Side-chain swaps in a minibinder against type III pantothenate kinase

The target was type III pantothenate kinase from Bacteroidota.

Target sequence: MNLVLDLGNTYGKIAVCDHKKVVEAATYEKITSREISYFHIRYSGLKGAIISSVVNYSREIIDYLNMLYETCIELNHSTPIPLENKYNTPDTLGYDRIAAAVGAYTICPGKNVLVIDAGTAITYDIVTSRGEFLGGNISQGVDIRFKSLNKYTNRLPHLERPEELPPLVGSTTREAIQSGIVNGLLFEMDGFIGALSKLYPKLQVVLTGGDAKYFVGKLKNSIFVDPNLNLIGLNRILEHNAQREI

Starting binder sequence: MSLPLRYMLKLAKLVLSEIGLSEEEAEIRIKEKPNRIVIFIITEKGDYVLVWRRKDGKSSFLFEDDGKILKVTSKDEEEAFERLARKIRRYFRQ

Nothing was measured in the lab, so the structures and the effect of every swap are computed predictions.

With V38I, the binder likely ranked above the starting design. Val38, on the binder's second strand, had only grazed the target's His40, whereas Ile38 rested against the target's Leu68. Isoleucine keeps the branched shape that suits a strand and adds one carbon, which probably let it reach a hydrophobic surface that valine fell short of. This mutant became the current lead.

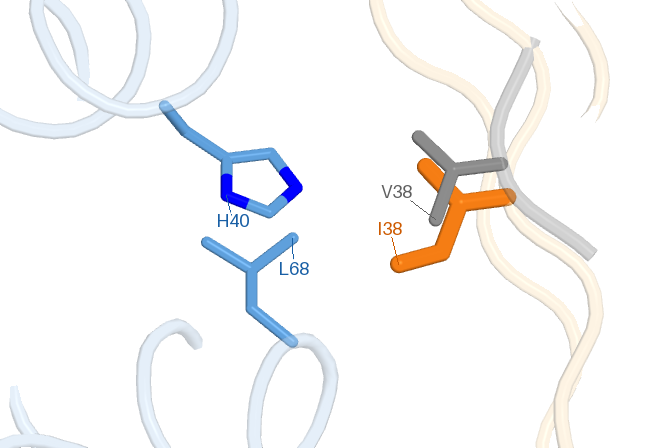
V38I beside the target's His40 and Leu68, with the old side chain in gray, the new one in orange and target residues in blue. Throughout, dashed lines are the polar contacts of just the one model drawn; some don't hold up in repeat predictions, and the text doesn't count them.

Once E44D was introduced, the binder was predicted to be neither tighter nor weaker than the current lead. Position 44 lay in a binder loop, and neither glutamate nor the shorter aspartate made a lasting contact with the target from there. The swap was not kept.

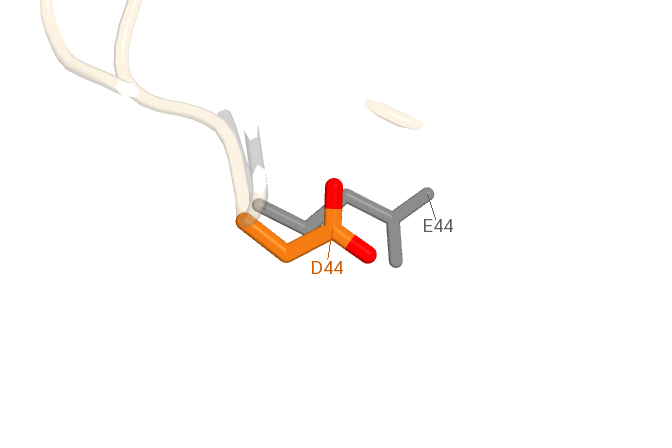
E44D, with no target residue near enough to be drawn.

R53Y greatly weakened predicted binding to the target. Arg53, on the binder's third strand, had hydrogen-bonded to the backbone of the target's Asn66 while lying against its Met67. Tyrosine kept the Met67 contact but lost the hydrogen bond. Nearby, the binder's Arg36 traded its bond to the target backbone at Tyr69 for one at Asn66 and came up against Met67, and the binder's Ile42 met the target's Ile41. These gains did not make up the loss. A stiff, neutral ring was probably a poor substitute for a flexible, positive side chain able to reach the backbone, and the swap was dropped.

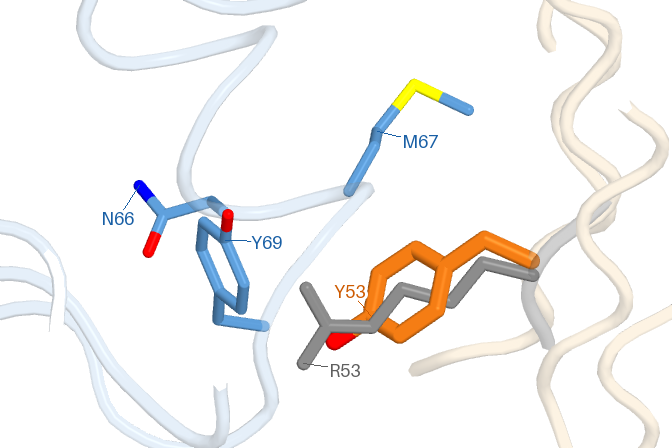
R53Y with the target's Asn66, Met67 and Tyr69.

The sequence containing L62F was predicted to bind the target more loosely. Leu62, on the binder's fourth strand, had sat against the target's Tyr64 and Met67. Phenylalanine touched both and also reached the target's Asp63, while the binder's Lys71 left Met67 to form a salt bridge with that aspartate. The contacts alone did not explain the decline, though the larger, flatter ring may have fitted this helix surface less well. Leucine stayed.

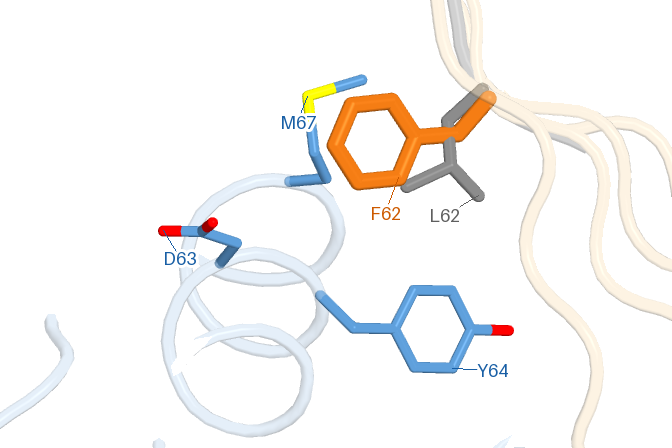
L62F with the target's Asp63, Tyr64 and Met67.

V51A gave a binder likely on par with the current lead. At this third-strand position, alanine still touched the target's Met67, as valine had. Elsewhere, the binder's Arg36 gained a hydrogen bond to the target backbone at Asn66, and its Ile42 settled against the target's Ile41. Valine's extra bulk seemed dispensable, but removing it brought no advantage, and Val51 was retained.

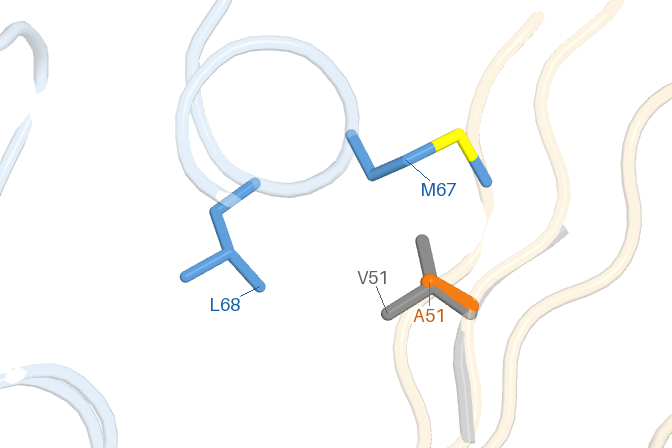
V51A with the target's Met67 and Leu68.

With R53K, the binder likely ranked alongside the current lead. Lysine preserved both the hydrogen bond to the target's Asn66 backbone and the contact with its Met67. The binder's Arg36 also bonded to that backbone, while its Lys71 lost touch with Met67. Set beside the tyrosine mutant, this suggested that position 53 needed a long, flexible, positive hydrogen-bond donor, which either arginine or lysine could supply. The lead kept arginine.

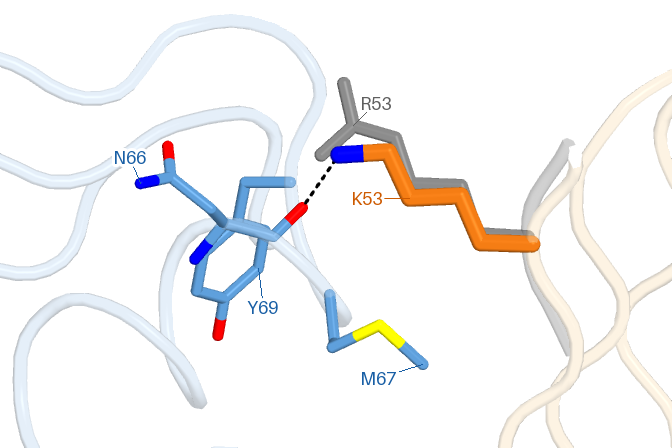
R53K with the target's Asn66, Met67 and Tyr69.

Once E64A was introduced, the binder became a much weaker one in the prediction. Glu64, on the binder's fourth strand, had hydrogen-bonded to the target's Ser33, Ser37 and Arg34 backbone, and had lain against its Ser33 and Tyr64. Alanine retained only the Tyr64 contact. The losses spread further: the binder's Lys31 and Arg36 gave up bonds to the target backbone at Ser44 and Tyr69, respectively, and its Asp47 parted from the target's Ile41. A new salt bridge from the binder's Arg53 to the target's Glu70 did not compensate. A lone methyl group was probably too small to hold this part of the interface together, and the swap was discarded.

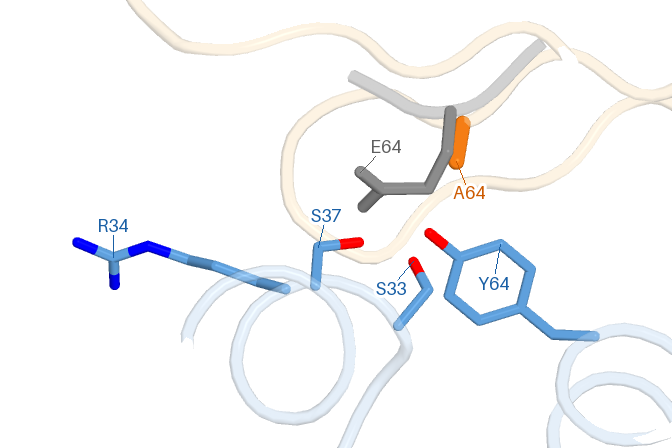
E64A with the target's Ser33, Arg34, Ser37 and Tyr64.

R36L sharply weakened modelled binding. From the binder's second strand, Arg36 had reached the place where a target helix runs into a loop. There it hydrogen-bonded to the backbone of Met67 and Tyr69, lay along Leu68 and Tyr69, and formed a salt bridge with Glu70. Leucine, with no charge and no side-chain donor, merely brushed Met67 and Leu68. The binder's Arg53 picked up a bond to the target's Met67 backbone, but that apparently could not replace the lost network. The lead was unchanged.

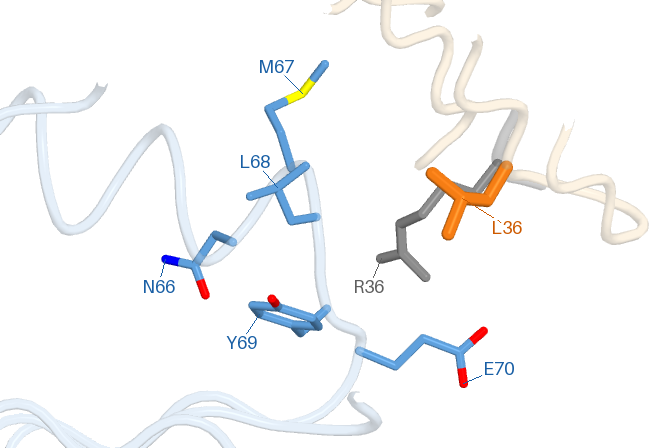
R36L with the target's Asn66, Met67, Leu68, Tyr69 and Glu70.

The sequence containing I42V was expected to bind with about the same tightness. Ile42, on the binder's second strand, made only glancing contact with the target's Ile41, and valine did the same. There was probably little packing to lose by removing a carbon. The swap was not carried forward.

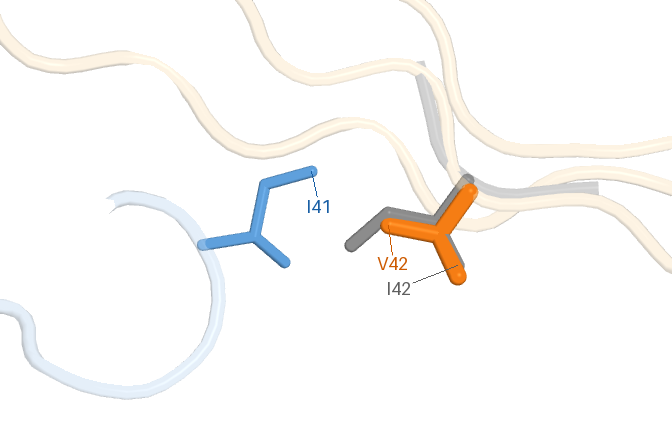
I42V with the target's Ile41.

R36M produced what was likely a far poorer binder than the current lead. Methionine kept the contact with the target's Leu68, but lost arginine's backbone hydrogen bonds, its contact with Tyr69 and its salt bridge to Glu70. The binder's Arg53 bonded to the target's Tyr69 backbone instead, without rescuing the design. Because methionine is long and flexible too, the result pointed to arginine's charged, hydrogen-bonding tip as the important part. Arg36 stayed.

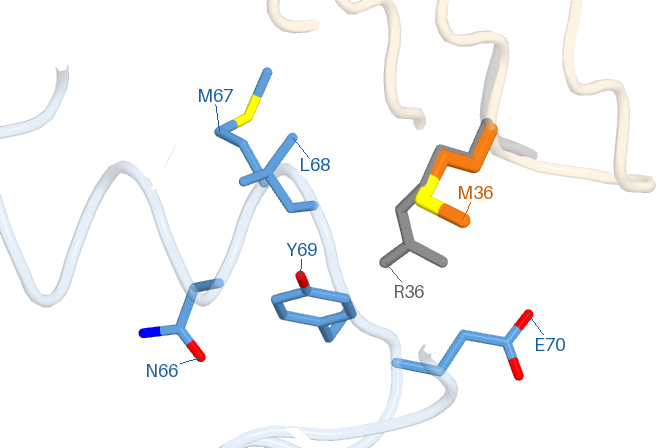
R36M with the target's Asn66, Met67, Leu68, Tyr69 and Glu70.

With R36E, the binder likely ranked far below the current lead. The mutant could not be placed reliably on the target, so its contacts were unknown. Glutamate cannot donate the hydrogen bonds that arginine had made to the target backbone, and in the old arrangement its negative charge would probably have been repelled by the target's Glu70. The swap was rejected.

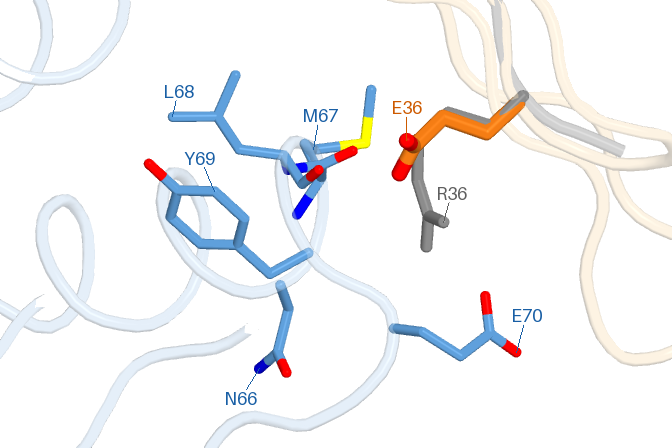
R36E laid onto the earlier design's pose, with the target's Asn66, Met67, Leu68, Tyr69 and Glu70.

Once F40D was introduced, the design became a tighter binder in the prediction. Phe40, on the binder's second strand, had rested on the target's His40 and Ile41. Aspartate gave up Ile41 but stayed against the histidine and formed a hydrogen bond with it. Around it, the binder's Ile42 met the target's Ile41 and its Val49 met the target's His40, while its Arg36 added a bond to the target's Asn66 backbone. A histidine ring can donate a hydrogen bond to a carboxylate, and the smaller side chain may also have let its neighbours approach more closely, though the two effects could not be separated. This mutant, carrying V38I/F40D, became the current lead.

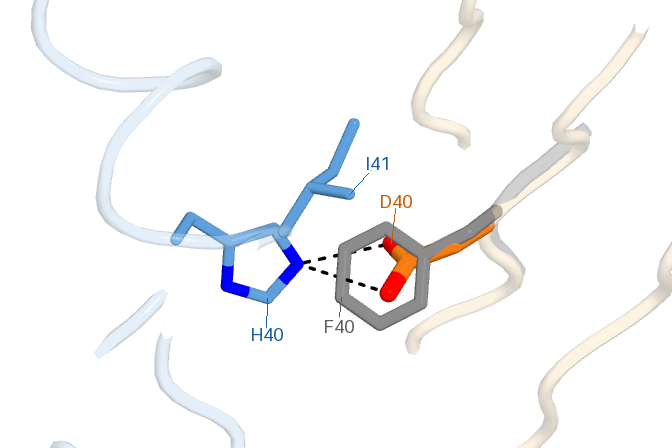
F40D with the target's His40 and Ile41.

I69Q left predicted binding essentially unchanged. Ile69, on the binder's fifth strand, had touched the target's Ser33, Glu60 and Tyr64. Glutamine kept those contacts and added hydrogen bonds to Ser33 and the Glu60 backbone. Polar groups give up bonds to water when they enter an interface, which may be why the new bonds brought no net gain. Isoleucine was retained.

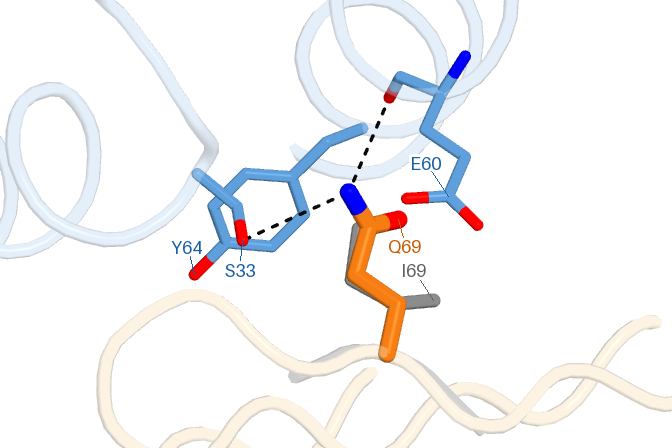
I69Q with the target's Ser33, Glu60 and Tyr64.

The sequence containing K31D was computed to bind about as tightly as the current lead. Lys31, on the binder's first strand, had leaned on the target's Ser44 and hydrogen-bonded to its backbone, whereas aspartate made no persistent contact. That link to a target loop therefore seemed to contribute little. The swap was not adopted.

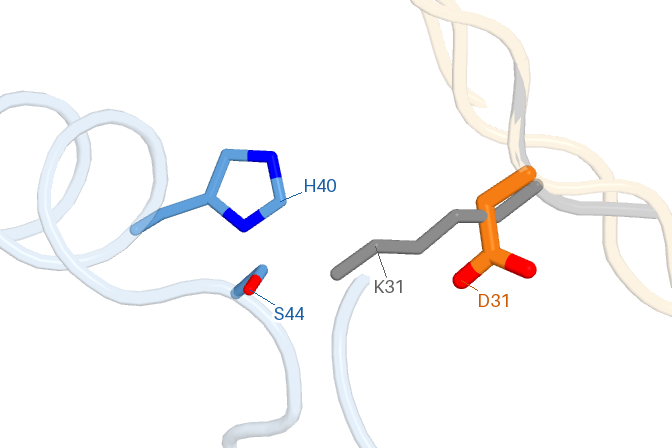
K31D with the target's His40 and Ser44.

S60M made a binder likely on par with the current lead. Ser60, on the binder's fourth strand, already touched the target's Met67, and methionine did so without finding another partner. The added hydrophobic length apparently had little more to cover, and serine stayed.

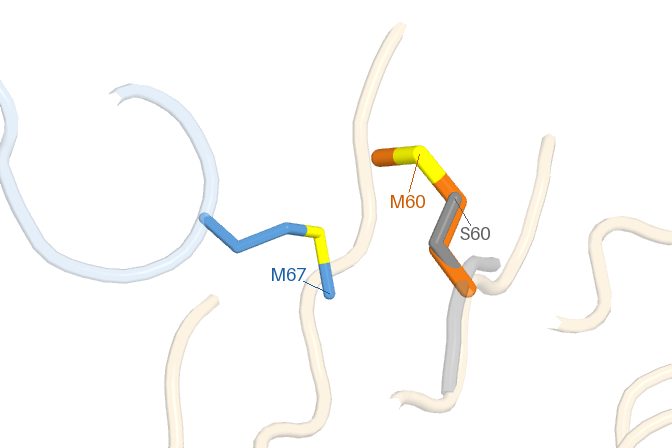
S60M with the target's Met67.

With A85V, the binder likely ranked level with the current lead. Position 85 lay in the binder's second helix, where neither alanine nor valine was in regular contact with the target. The extra bulk seemed to be tolerated, but it was not carried forward.

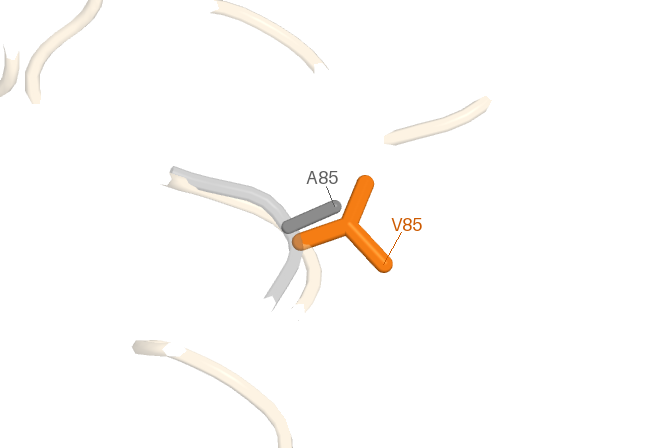
A85V, with no target residue near enough to be drawn.

Once E64Q was introduced, the binder was predicted to be neither tighter nor weaker. Glutamine reproduced glutamate's hydrogen bonds to the target's Ser33 and Ser37 and its contacts with Ser33 and Tyr64. Serine hydroxyls can pair with an amide as well as with a carboxylate, so the negative charge appeared unnecessary. The lead kept Glu64.

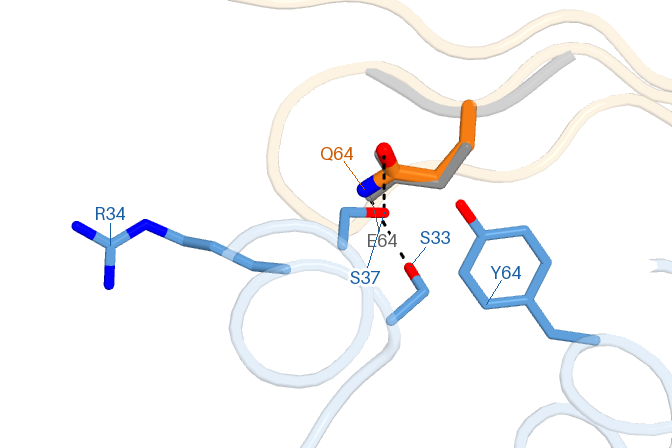
E64Q with the target's Ser33, Arg34, Ser37 and Tyr64.

E64Y left modelled binding about where it was. The new tyrosine lacked glutamate's hydrogen bonds to the serines and instead lay across the target's Ser33, Arg34, Ser37 and Tyr64. The binder's Asp40 shifted its packing from the target's His40 to Ile41, and its Arg36 no longer rested on the target's Leu68 and Tyr69. Broader surface contact may have stood in for the hydrogen bonds. Together with the glutamine mutant and the alanine mutant made on an earlier lead, this suggested that binder position 64 mainly needed enough reach to engage the patch. The swap was not kept.

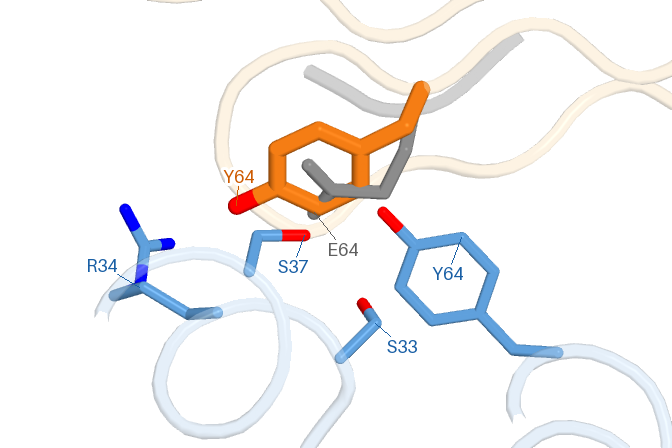
E64Y with the target's Ser33, Arg34, Ser37 and Tyr64.

The best design overall carried V38I/F40D. It was predicted to be a far better binder than the starting design, and its interface was modelled with confidence.

Final binder sequence: MSLPLRYMLKLAKLVLSEIGLSEEEAEIRIKEKPNRIIIDIITEKGDYVLVWRRKDGKSSFLFEDDGKILKVTSKDEEEAFERLARKIRRYFRQ

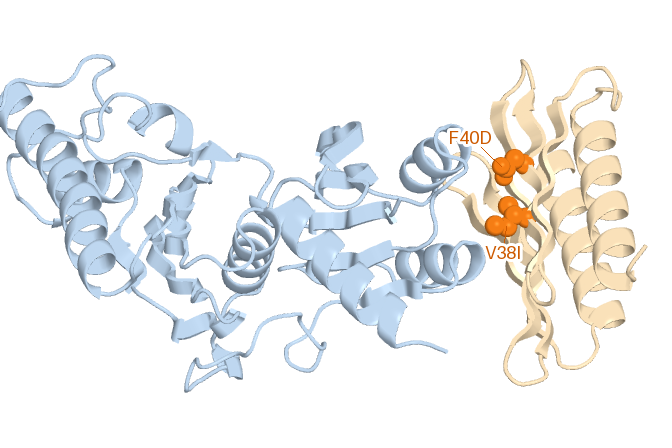
The whole final complex, with the target in pale blue, the binder in pale orange and the side chains changed by V38I/F40D as orange spheres.

The predictions favored a binder that laid its strands across the target's helices, with positions 36, 53 and 64 carrying much of the interface. Position 36 called for arginine, which bonded to the target backbone at Asn66, Met67 and Tyr69 and paired with Glu70. Position 53 accepted arginine or lysine to reach the target's Asn66 backbone. Position 64 needed a side chain large enough to engage the target's Ser33 and Ser37, whether by hydrogen bonds from glutamate or glutamine or by the broad contact of tyrosine. The gains came from isoleucine at binder position 38, against the target's Leu68, and aspartate at binder position 40, as a polar partner for the target's His40.

The predictions argued against hydrophobic or acidic replacements for the binder's Arg36, tyrosine at position 53, alanine at position 64 and, less strongly, phenylalanine in place of Leu62. The swaps tried at binder positions 31, 42, 44, 51, 60, 69 and 85 made little difference, and extra bulk or extra hydrogen bonds did not by themselves improve predicted binding.